# Design review: a nanobody against an Actinomycetes antibiotic biosynthesis monooxygenase

Target sequence: MKIEKLCAVEQAALTVRPGTQPDFEVAVEKGIDILARADGFRWAHLLHGHEAPDTYVLLVGWDSVEHHTVGFAGSELFVEWRAQIAPFLAGAPTVAHYTPT

Starting nanobody, numbered sequentially along its chain: EVQLVESGGGVVQPGGSLRLSCAASGFTNPRYVMYWYRQAAGIERELIASIAADGTARYVKSVKGRFTISRDNSENTMYLQMNSLRAEDTGLYYCATFLFDSGKRRFEDHWGQGTLVTVSS

Computed backbone of the complex, before any changes:
């Protein structure tokens, strides 16, 4: 039986402090290892902004929105993630969720 | 609006005990982890314990075996039982939680005001 599982795509818009891009990208690689331990995590991809070079989008596949916003965010993994990423950020990430059509 | 209020701090001799409380209100989703942090003078806040909604608790090594975190979901209150207190446990104790706000499209950090614990002879 072939079942297409519904998923949620997290889009996190991130702006980093100028000059920190290479170190930020390394930190995100370590951060994805943290994400990979979360229940419902599927995949993650970091995209570097072309028009604004201090911007990034992190795309994360989750089994559901709640696996991200309740499960991950309510876990100690969230604290580990924040410690890994936050030193590079110029402000709070903007987060939205999408469902594939 | 989420509000966190700590209580139960005070002055105690080494080897003594205190029980801290964190009264929480304003939550729309009961599935969250509550945290205790402490801050000694001149250093950054440090995580000491956490408790999930299902009662699963975790501790850092320096307090494990001496502190017990618990929560009462019906009263929306978290507790920290601190036994065998030492001088290095002196500090300002904070409860915290970190929640996604869908309206603002970001995670919001929520902290109490702190309750002071002084361990001195």
């Amino acid at each position: 039986m072939k079942i297409e599982k519904l998923c949620a795509v997290e889009q996190a818009a991130l702006t980093v402090r100028p000059g920190t891009q290479p170190d930020f990208e390394v930190a995100v690689e370590k951060g994805i290892d943290i994400l990979a331990r979360a229940d419902g995590f599927r995949w993650a991809h970091l995209l570097h902004g072309h028009e604004a070079p201090d911007t990034y989008v992190l795309l994360v596949g989750w089994d559901s929105v709640e696996h991200h916003t309740v499960g991950f965010a309510g876990s100690e993994l969230f604290v580990e993630w924040r410690a890994q990423i936050a030193p590079f950020l110029a402000g709070a990430p903007t987060v939205a969720h999408y469902t594939p059509t | 609006e989420v509000q966190l209020v700590e209580s139960g701090g005070g002055v105690v001799q080494p080897g003594g005990s205190l029980r801290l409380s964190c009264a929480a209100s304003g939550f729309t989703n009961p599935r969250y982890v509550m945290y205790w942090y402490r801050q000694a003078a001149g250093i950054e806040r440090e995580l000491i314990a956490s408790i999930a909604a299902d009662g699963t608790a975790r501790y850092v090594k320096s307090v494990k075996g001496r502190f017990t975190i618990s929560r009462d979901n019906s009263e929306n209150t978290m507790y920290l039982q601190m036994n065998s207190l030492r001088a290095e446990d002196t500090g300002l104790y904070y409860c915290a939680t970190f929640l996604f706000d869908s309206g603002k499209r970001r995670f919001e950090d929520h902290w109490g005001q702190g309750t002071l614990v002084t361990v001195s002879s």

All structures and binding effects described here are computed predictions, not measurements.

## R106Y

Changing the binder's CDR3 residue Arg106 to tyrosine sharply reduces predicted binding. The arginine only grazes Ala92 and Pro93 in a target loop, yet the mutant cannot be placed reliably on the target. Such light contact does not explain so large a loss. The starting design stays.

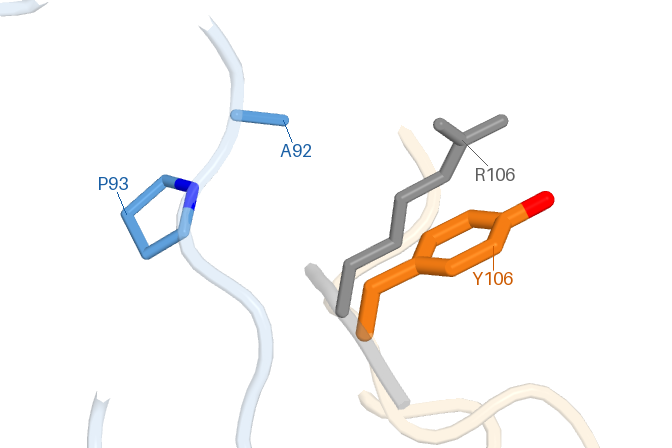
R106Y beside target Ala92 and Pro93, with the old side chain in gray, the new one in orange and target residues in blue. These views use one predicted model apiece and draw its polar contacts as dashes; the description keeps to bonds found in a majority of the models.

## R31K

With lysine replacing Arg31 in CDR1, predicted binding is essentially unchanged. Both side chains are long and positive, and both just brush Val70 on a target helix. Elsewhere, binder Tyr35 gains contact and a hydrogen bond with the target at Gly74, and binder Leu47 meets target Glu76, while binder Arg58 loses its contact and salt bridge with that glutamate. These gains and losses may cancel. The change is not kept.

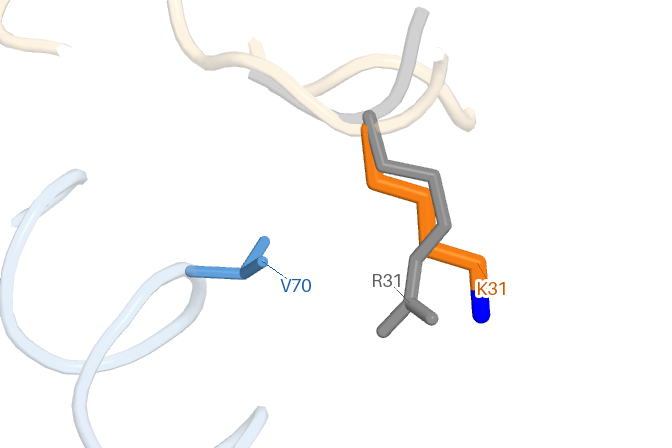
R31K near target Val70, with the old binder laid onto the new pose.

## R31S+V33W+S50I

This mutant, with two changes in CDR1 and one in CDR2, scores far below the starting design. Before the changes, binder Arg31 skims target Val70, binder Val33 rests on target Gly74, and binder Ser50 lies against target Glu76 and hydrogen-bonds to it. Afterward there is no dependable pose. Isoleucine has no hydroxyl to offer the glutamate, and tryptophan may be too bulky so near the target backbone, but the three effects cannot be separated.

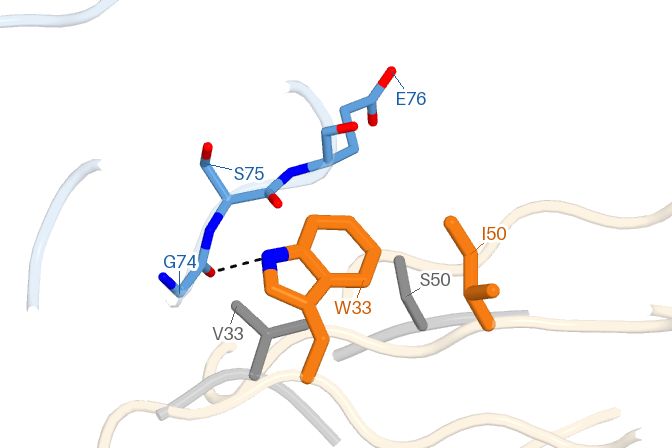
V33W and S50I with target Gly74, Ser75 and Glu76.

## V33H

Histidine in place of binder Val33 makes the nanobody less likely to bind, by the model. Valine sits against target Gly74, where the lack of a side chain lets a small nonpolar group approach the backbone closely. The mutant's placement is uncertain. A larger, more polar ring probably fits this spot poorly, which is also consistent with the loss in the mutant carrying tryptophan. Val33 is retained.

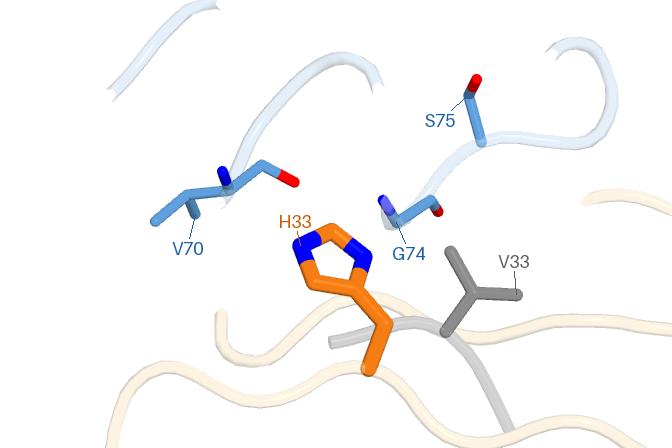
V33H with target Val70, Gly74 and Ser75.

## R58H

Swapping Arg58 in CDR2 for histidine leaves the mutant scoring about level with the starting design. Arginine lies against target Glu76 and forms a salt bridge with it, whereas histidine keeps the contact without the bridge. As with R31K, losing this charge pair carries no clear cost, so it seems dispensable in this design. The change is not adopted.

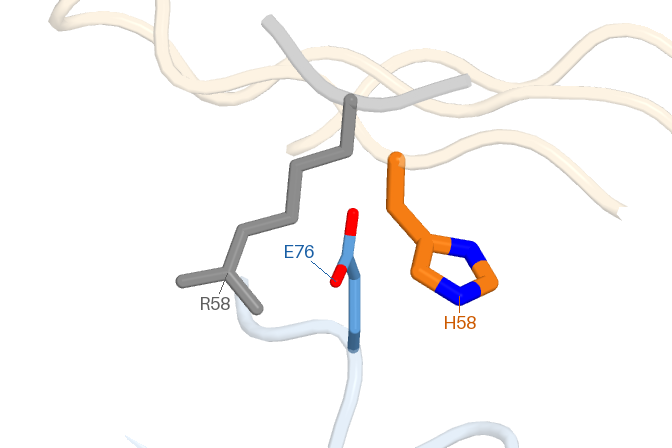
R58H next to target Glu76.

## R105F

Predicted binding is reduced when phenylalanine replaces Arg105 in CDR3. The arginine's backbone hydrogen-bonds to the backbone of Val95 in a target strand, and the mutant has no well-defined pose. Phenylalanine could in principle make the same bond, so that contact does not explain the loss. The side chain may instead influence how the loop lines up with the strand. Arg105 stays.

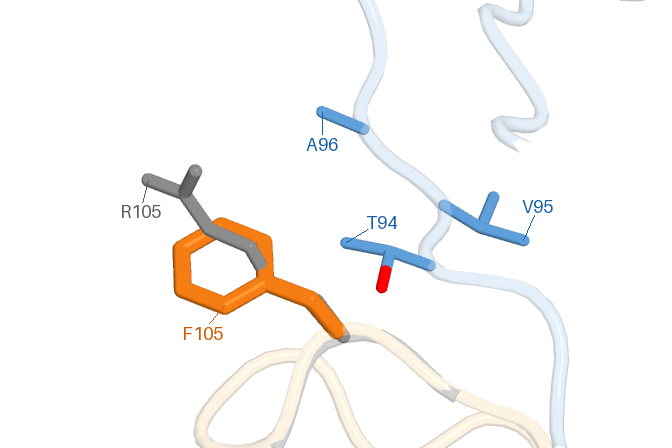
R105F alongside target Thr94, Val95 and Ala96.

## F100Y

Changing Phe100 in CDR3 to tyrosine improves predicted binding. Both rings nestle against target Thr69, on a helix, and Val95 and His97, on a strand. Tyrosine also hydrogen-bonds to the backbone of target Val95. The likely benefit is that its hydroxyl satisfies a polar backbone group while the ring preserves the existing fit. F100Y becomes the best design so far, and the next mutants are built on it.

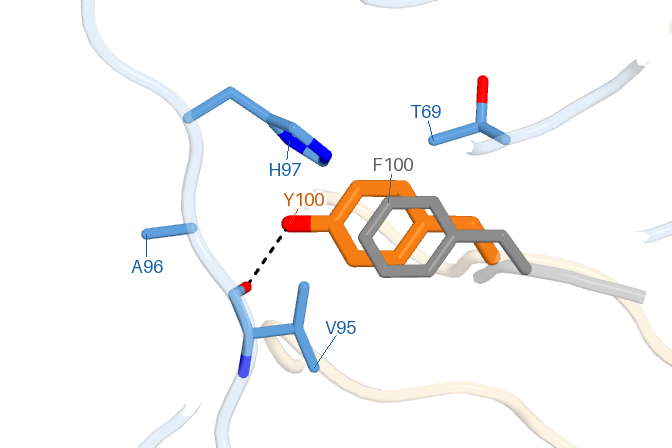
F100Y among target Thr69, Val95, Ala96 and His97.

## R31H+Y100N+R105L

By the model, this mutant is far less likely to bind than the F100Y design. In that design, binder Arg31 forms a salt bridge with target Glu66, and binder Tyr100 and Arg105 both hydrogen-bond to the backbone of target Val95. The mutant cannot be positioned with confidence. Histidine is mostly uncharged, and asparagine lacks a ring to span target Thr69, Val95 and His97. These are plausible costs, as is replacing Arg105, but none is isolated.

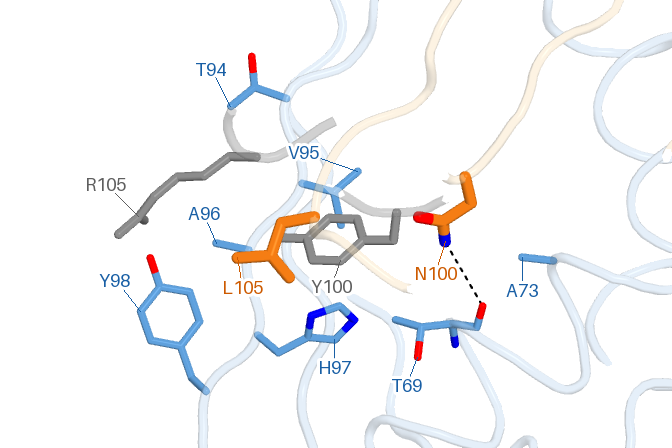
Y100N and R105L with target residues including Thr69, Thr94, Val95 and His97.

## R31H+R105H+R106F

Replacing these three binder arginines greatly reduces predicted binding. In the best design so far, Arg31 pairs with target Glu66, Arg105 bonds backbone to backbone with target Val95, and Arg106 lightly touches target Pro93 and Val95. No reliable pose emerges for the mutant. The loss agrees with the earlier single changes at 105 and 106, though it does not show whether charge or loop shape is responsible.

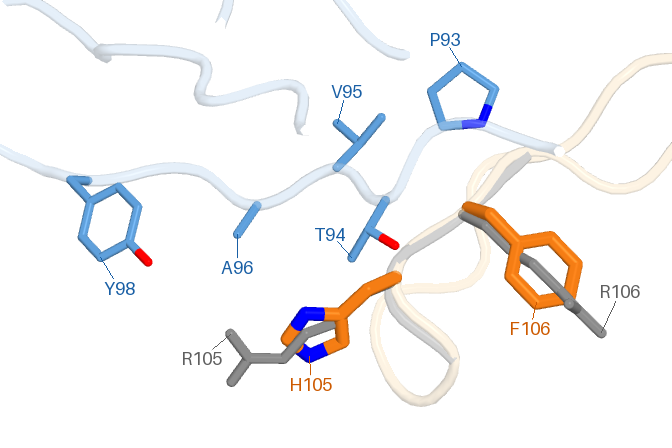
R105H and R106F near target Pro93, Thr94, Val95 and Ala96.

## Y35N+F98L+Y100T

Exchanging three aromatic binder residues for smaller ones gives a mutant that scores far below the best design so far. Tyr35 in CDR1 hydrogen-bonds to the backbone of target Ala73 and leans on target Gly74. In CDR3, Phe98 meets target Phe78 on a helix, and Tyr100 spans helix and strand. The mutant has no trustworthy pose. Lost contact surface is a reasonable explanation, but the blame cannot be assigned to one position.

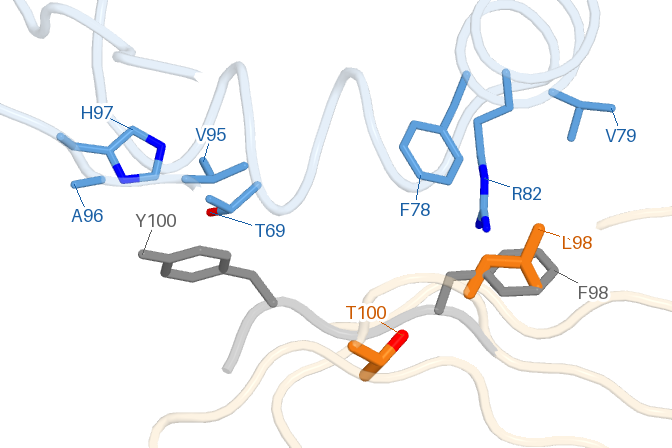
Y100T and F98L laid onto the earlier design's pose, with target residues including Thr69, Phe78, Val95 and His97.

## R106Y on the F100Y design

Made alongside Tyr100, R106Y again reduces predicted binding by a wide margin. Binder Arg106 has only glancing contact with target Pro93 and Val95, and the tyrosine mutant is again not placed reliably. The contacts still offer no explanation, but the repeat warns against assuming that a residue at the rim of an interface is free to change.

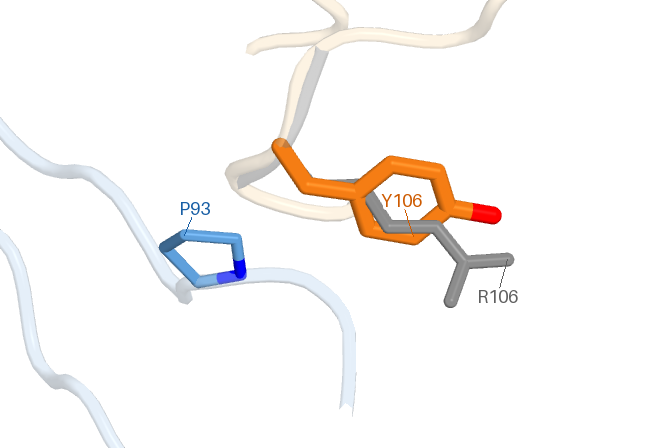
R106Y beside target Pro93.

## Y100D

Aspartate at binder position 100 makes the nanobody much less likely to bind, by the model. Tyrosine covers target Thr69, Val95 and His97 and bonds to the Val95 backbone, while the mutant yields no settled pose. Aspartate is short and charged, so it probably cannot fill the same space and would be costly to shield from water.

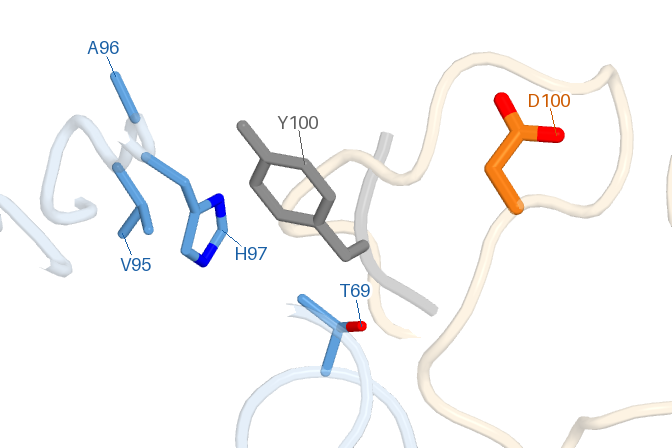
Y100D laid onto the earlier design's pose, with target Thr69, Val95, Ala96 and His97.

## Y100V

The mutant with valine at the same position scores far below the best design so far. Its placement on the target is unresolved. Valine carries no charge, so charge cannot be the whole difficulty in replacing binder Tyr100. Its short, branched side chain probably cannot span target Thr69 and the strand at Val95 and His97, and it offers no hydrogen bond.

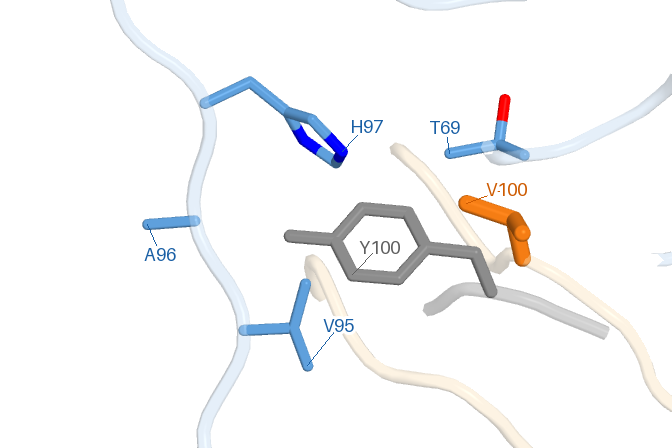
Y100V laid onto the earlier design's pose, near target Thr69, Val95, Ala96 and His97.

## Y100L

With leucine replacing binder Tyr100, predicted binding is also greatly reduced. The mutant has no dependable pose, although leucine is larger than valine and strongly hydrophobic. Phenylalanine holds the contacts with target Thr69, Val95 and His97 without a hydroxyl, so the series suggests that this site needs the shape and reach of an aromatic ring, with the hydrogen bond as an added benefit. Tyr100 stays.

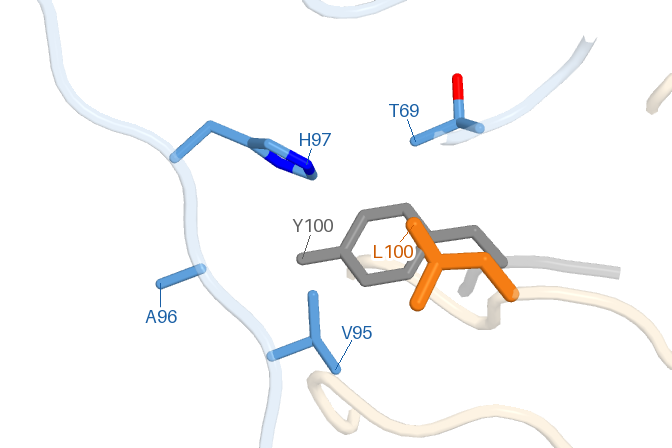
Y100L with target Thr69, Val95, Ala96 and His97.

## Y35N+R105L+R106W

This combination scores far below the F100Y design. It replaces binder Tyr35, which engages target Ala73 and Gly74, along with binder Arg105 and Arg106, which lie by target Val95 and Pro93. Where the mutant would sit is unclear. No single change can be blamed, but every mutant so far that alters either of these arginines has fared worse.

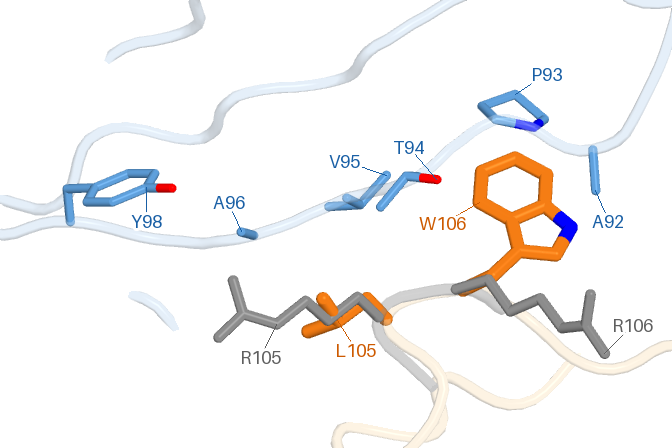
R105L and R106W with target residues including Ala92, Pro93, Thr94 and Val95.

## R31V+Y100K+R105F

Together these changes leave the nanobody far less likely to bind, by the model. Valine cannot reproduce the salt bridge from binder Arg31 to target Glu66, and lysine puts a flexible, charged chain where the binder's Tyr100 ring meets the target strand. R105F is already unfavorable alone in the starting design. The mutant has no reliable pose, and all three changes may contribute. F100Y remains the best design so far.

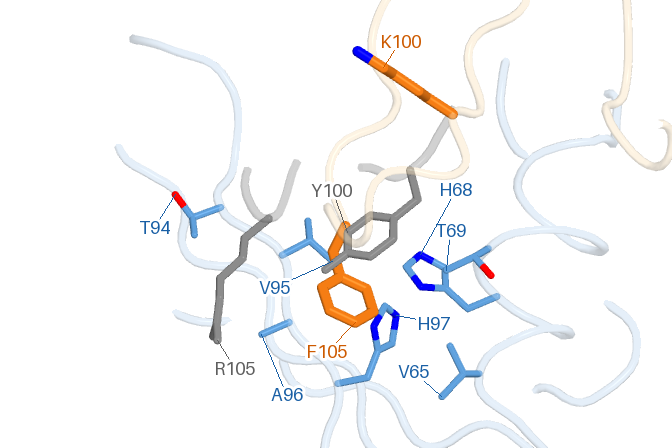
R105F and Y100K laid onto the earlier design's pose, with target residues including His68, Thr69, Val95 and His97.

## F98W

Tryptophan in place of Phe98 in CDR3 greatly improves predicted binding. Phenylalanine contacts target Phe78, while tryptophan reaches both Phe78 and Arg82 on that helix. The pose also shifts: binder Arg31 settles against target Val70, binder Val33 meets target Val79, and binder Tyr35 hydrogen-bonds to target Arg82. Binder Asp109 loses its salt bridge with that arginine.

The gain may come from wider contact with the helix, from the reseating of CDR1, or from both, so it need not reflect a demand for a large ring. F98W+F100Y is now the best design so far.

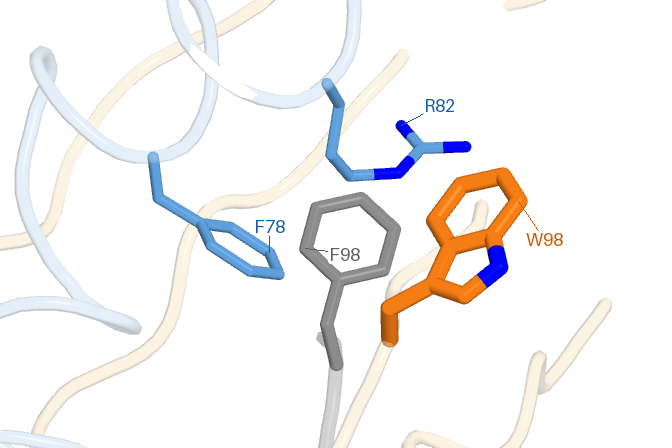
F98W against target Phe78 and Arg82.

## Y32F

Changing Tyr32 in CDR1 to phenylalanine leaves predicted binding about the same. Either ring makes only slight contact with target Ala73 and Gly74, so the hydroxyl appears to contribute little in this pose. The mutant does not replace the best design so far.

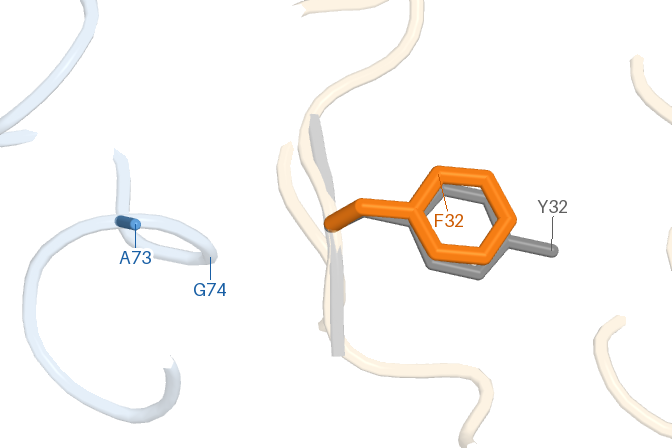
Y32F near target Ala73 and Gly74.

## N29F+Y32F+W98V

This mutant scores above the F98W+F100Y design, and all three changes are kept. In CDR1, Asn29 brushes target Val70, whereas Phe29 has no consistent target contact. Binder Phe32 now sits firmly against target Val70 and Ala73, where tyrosine only skims Ala73 and Gly74. Binder Val98, despite its small size, keeps tryptophan's contacts with target Phe78 and Arg82. That arginine regains its salt bridge with binder Asp109 and loses its hydrogen bond to binder Tyr35.

The closer fit of Phe32 may help, but Y32F alone is neutral, so the gain belongs to the combination. The contacts suggest no role for Phe29.

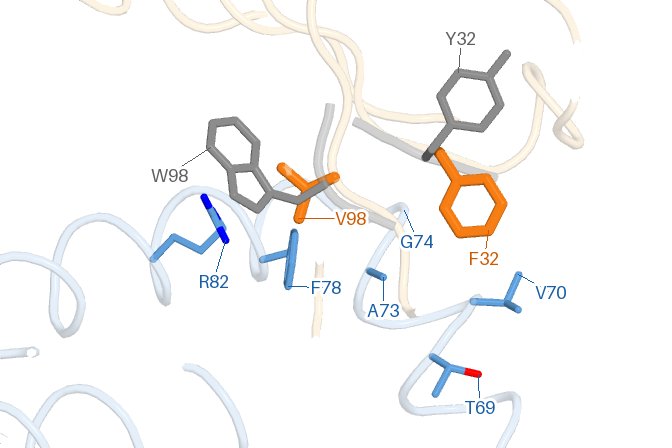
Y32F and W98V with target residues including Val70, Ala73, Phe78 and Arg82.

## The final design: N29F+Y32F+F98V+F100Y

The best design overall carries these four changes from the start and is far more likely to bind than the starting nanobody, by the model. Its interface is predicted with confidence.

Final sequence: EVQLVESGGGVVQPGGSLRLSCAASGFTFPRFVMYWYRQAAGIERELIASIAADGTARYVKSVKGRFTISRDNSENTMYLQMNSLRAEDTGLYYCATVLYDSGKRRFEDHWGQGTLVTVSS

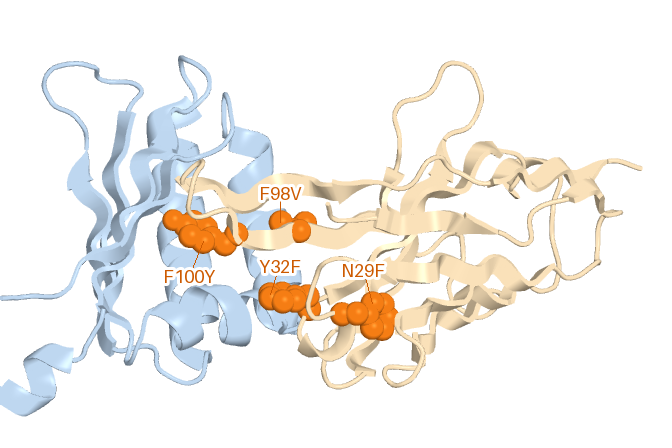
The whole final complex, with the target in pale blue, the binder in pale orange and side chains that differ from the start as orange spheres.

## What this target wants from a binder

The predictions favor a CDR3 that joins the target's helical surface to its strand. The clearest preference is for tyrosine at binder position 100, with its ring against target Thr69, Val95 and His97 and a hydrogen bond to the Val95 backbone. Binder Arg105 bonds to the same residue through its backbone and rests on target Thr94. Binder position 98 does best with a hydrophobic side chain that reaches both target Phe78 and Arg82: tryptophan as a single change, or valine together with Phe29 and Phe32. Binder Phe107 lies against target His68, Ala73 and Phe78, and binder Asp109 pairs with target Arg82, though neither is tested by a change.

In CDR1, the favored design makes mostly nonpolar contacts: Arg31 with target Val70, Phe32 with target Val70 and Ala73, a compact Val33 with target Gly74 and Val79, and Tyr35 with target Val79. In CDR2, Ala52, Ala53 and Thr56 cover target Gly74 to Glu76, and Arg58 forms salt bridges with target Glu76 and Glu80. Lysine at binder position 31 and histidine at 58 are each tolerated in the starting design.

The predictions argue against aliphatic or charged replacements for binder Tyr100, a bulky ring at binder position 33, and aromatic replacements for binder Arg105 or Arg106. They favor keeping both arginines, even though the modelled contacts do not reveal why those side chains matter.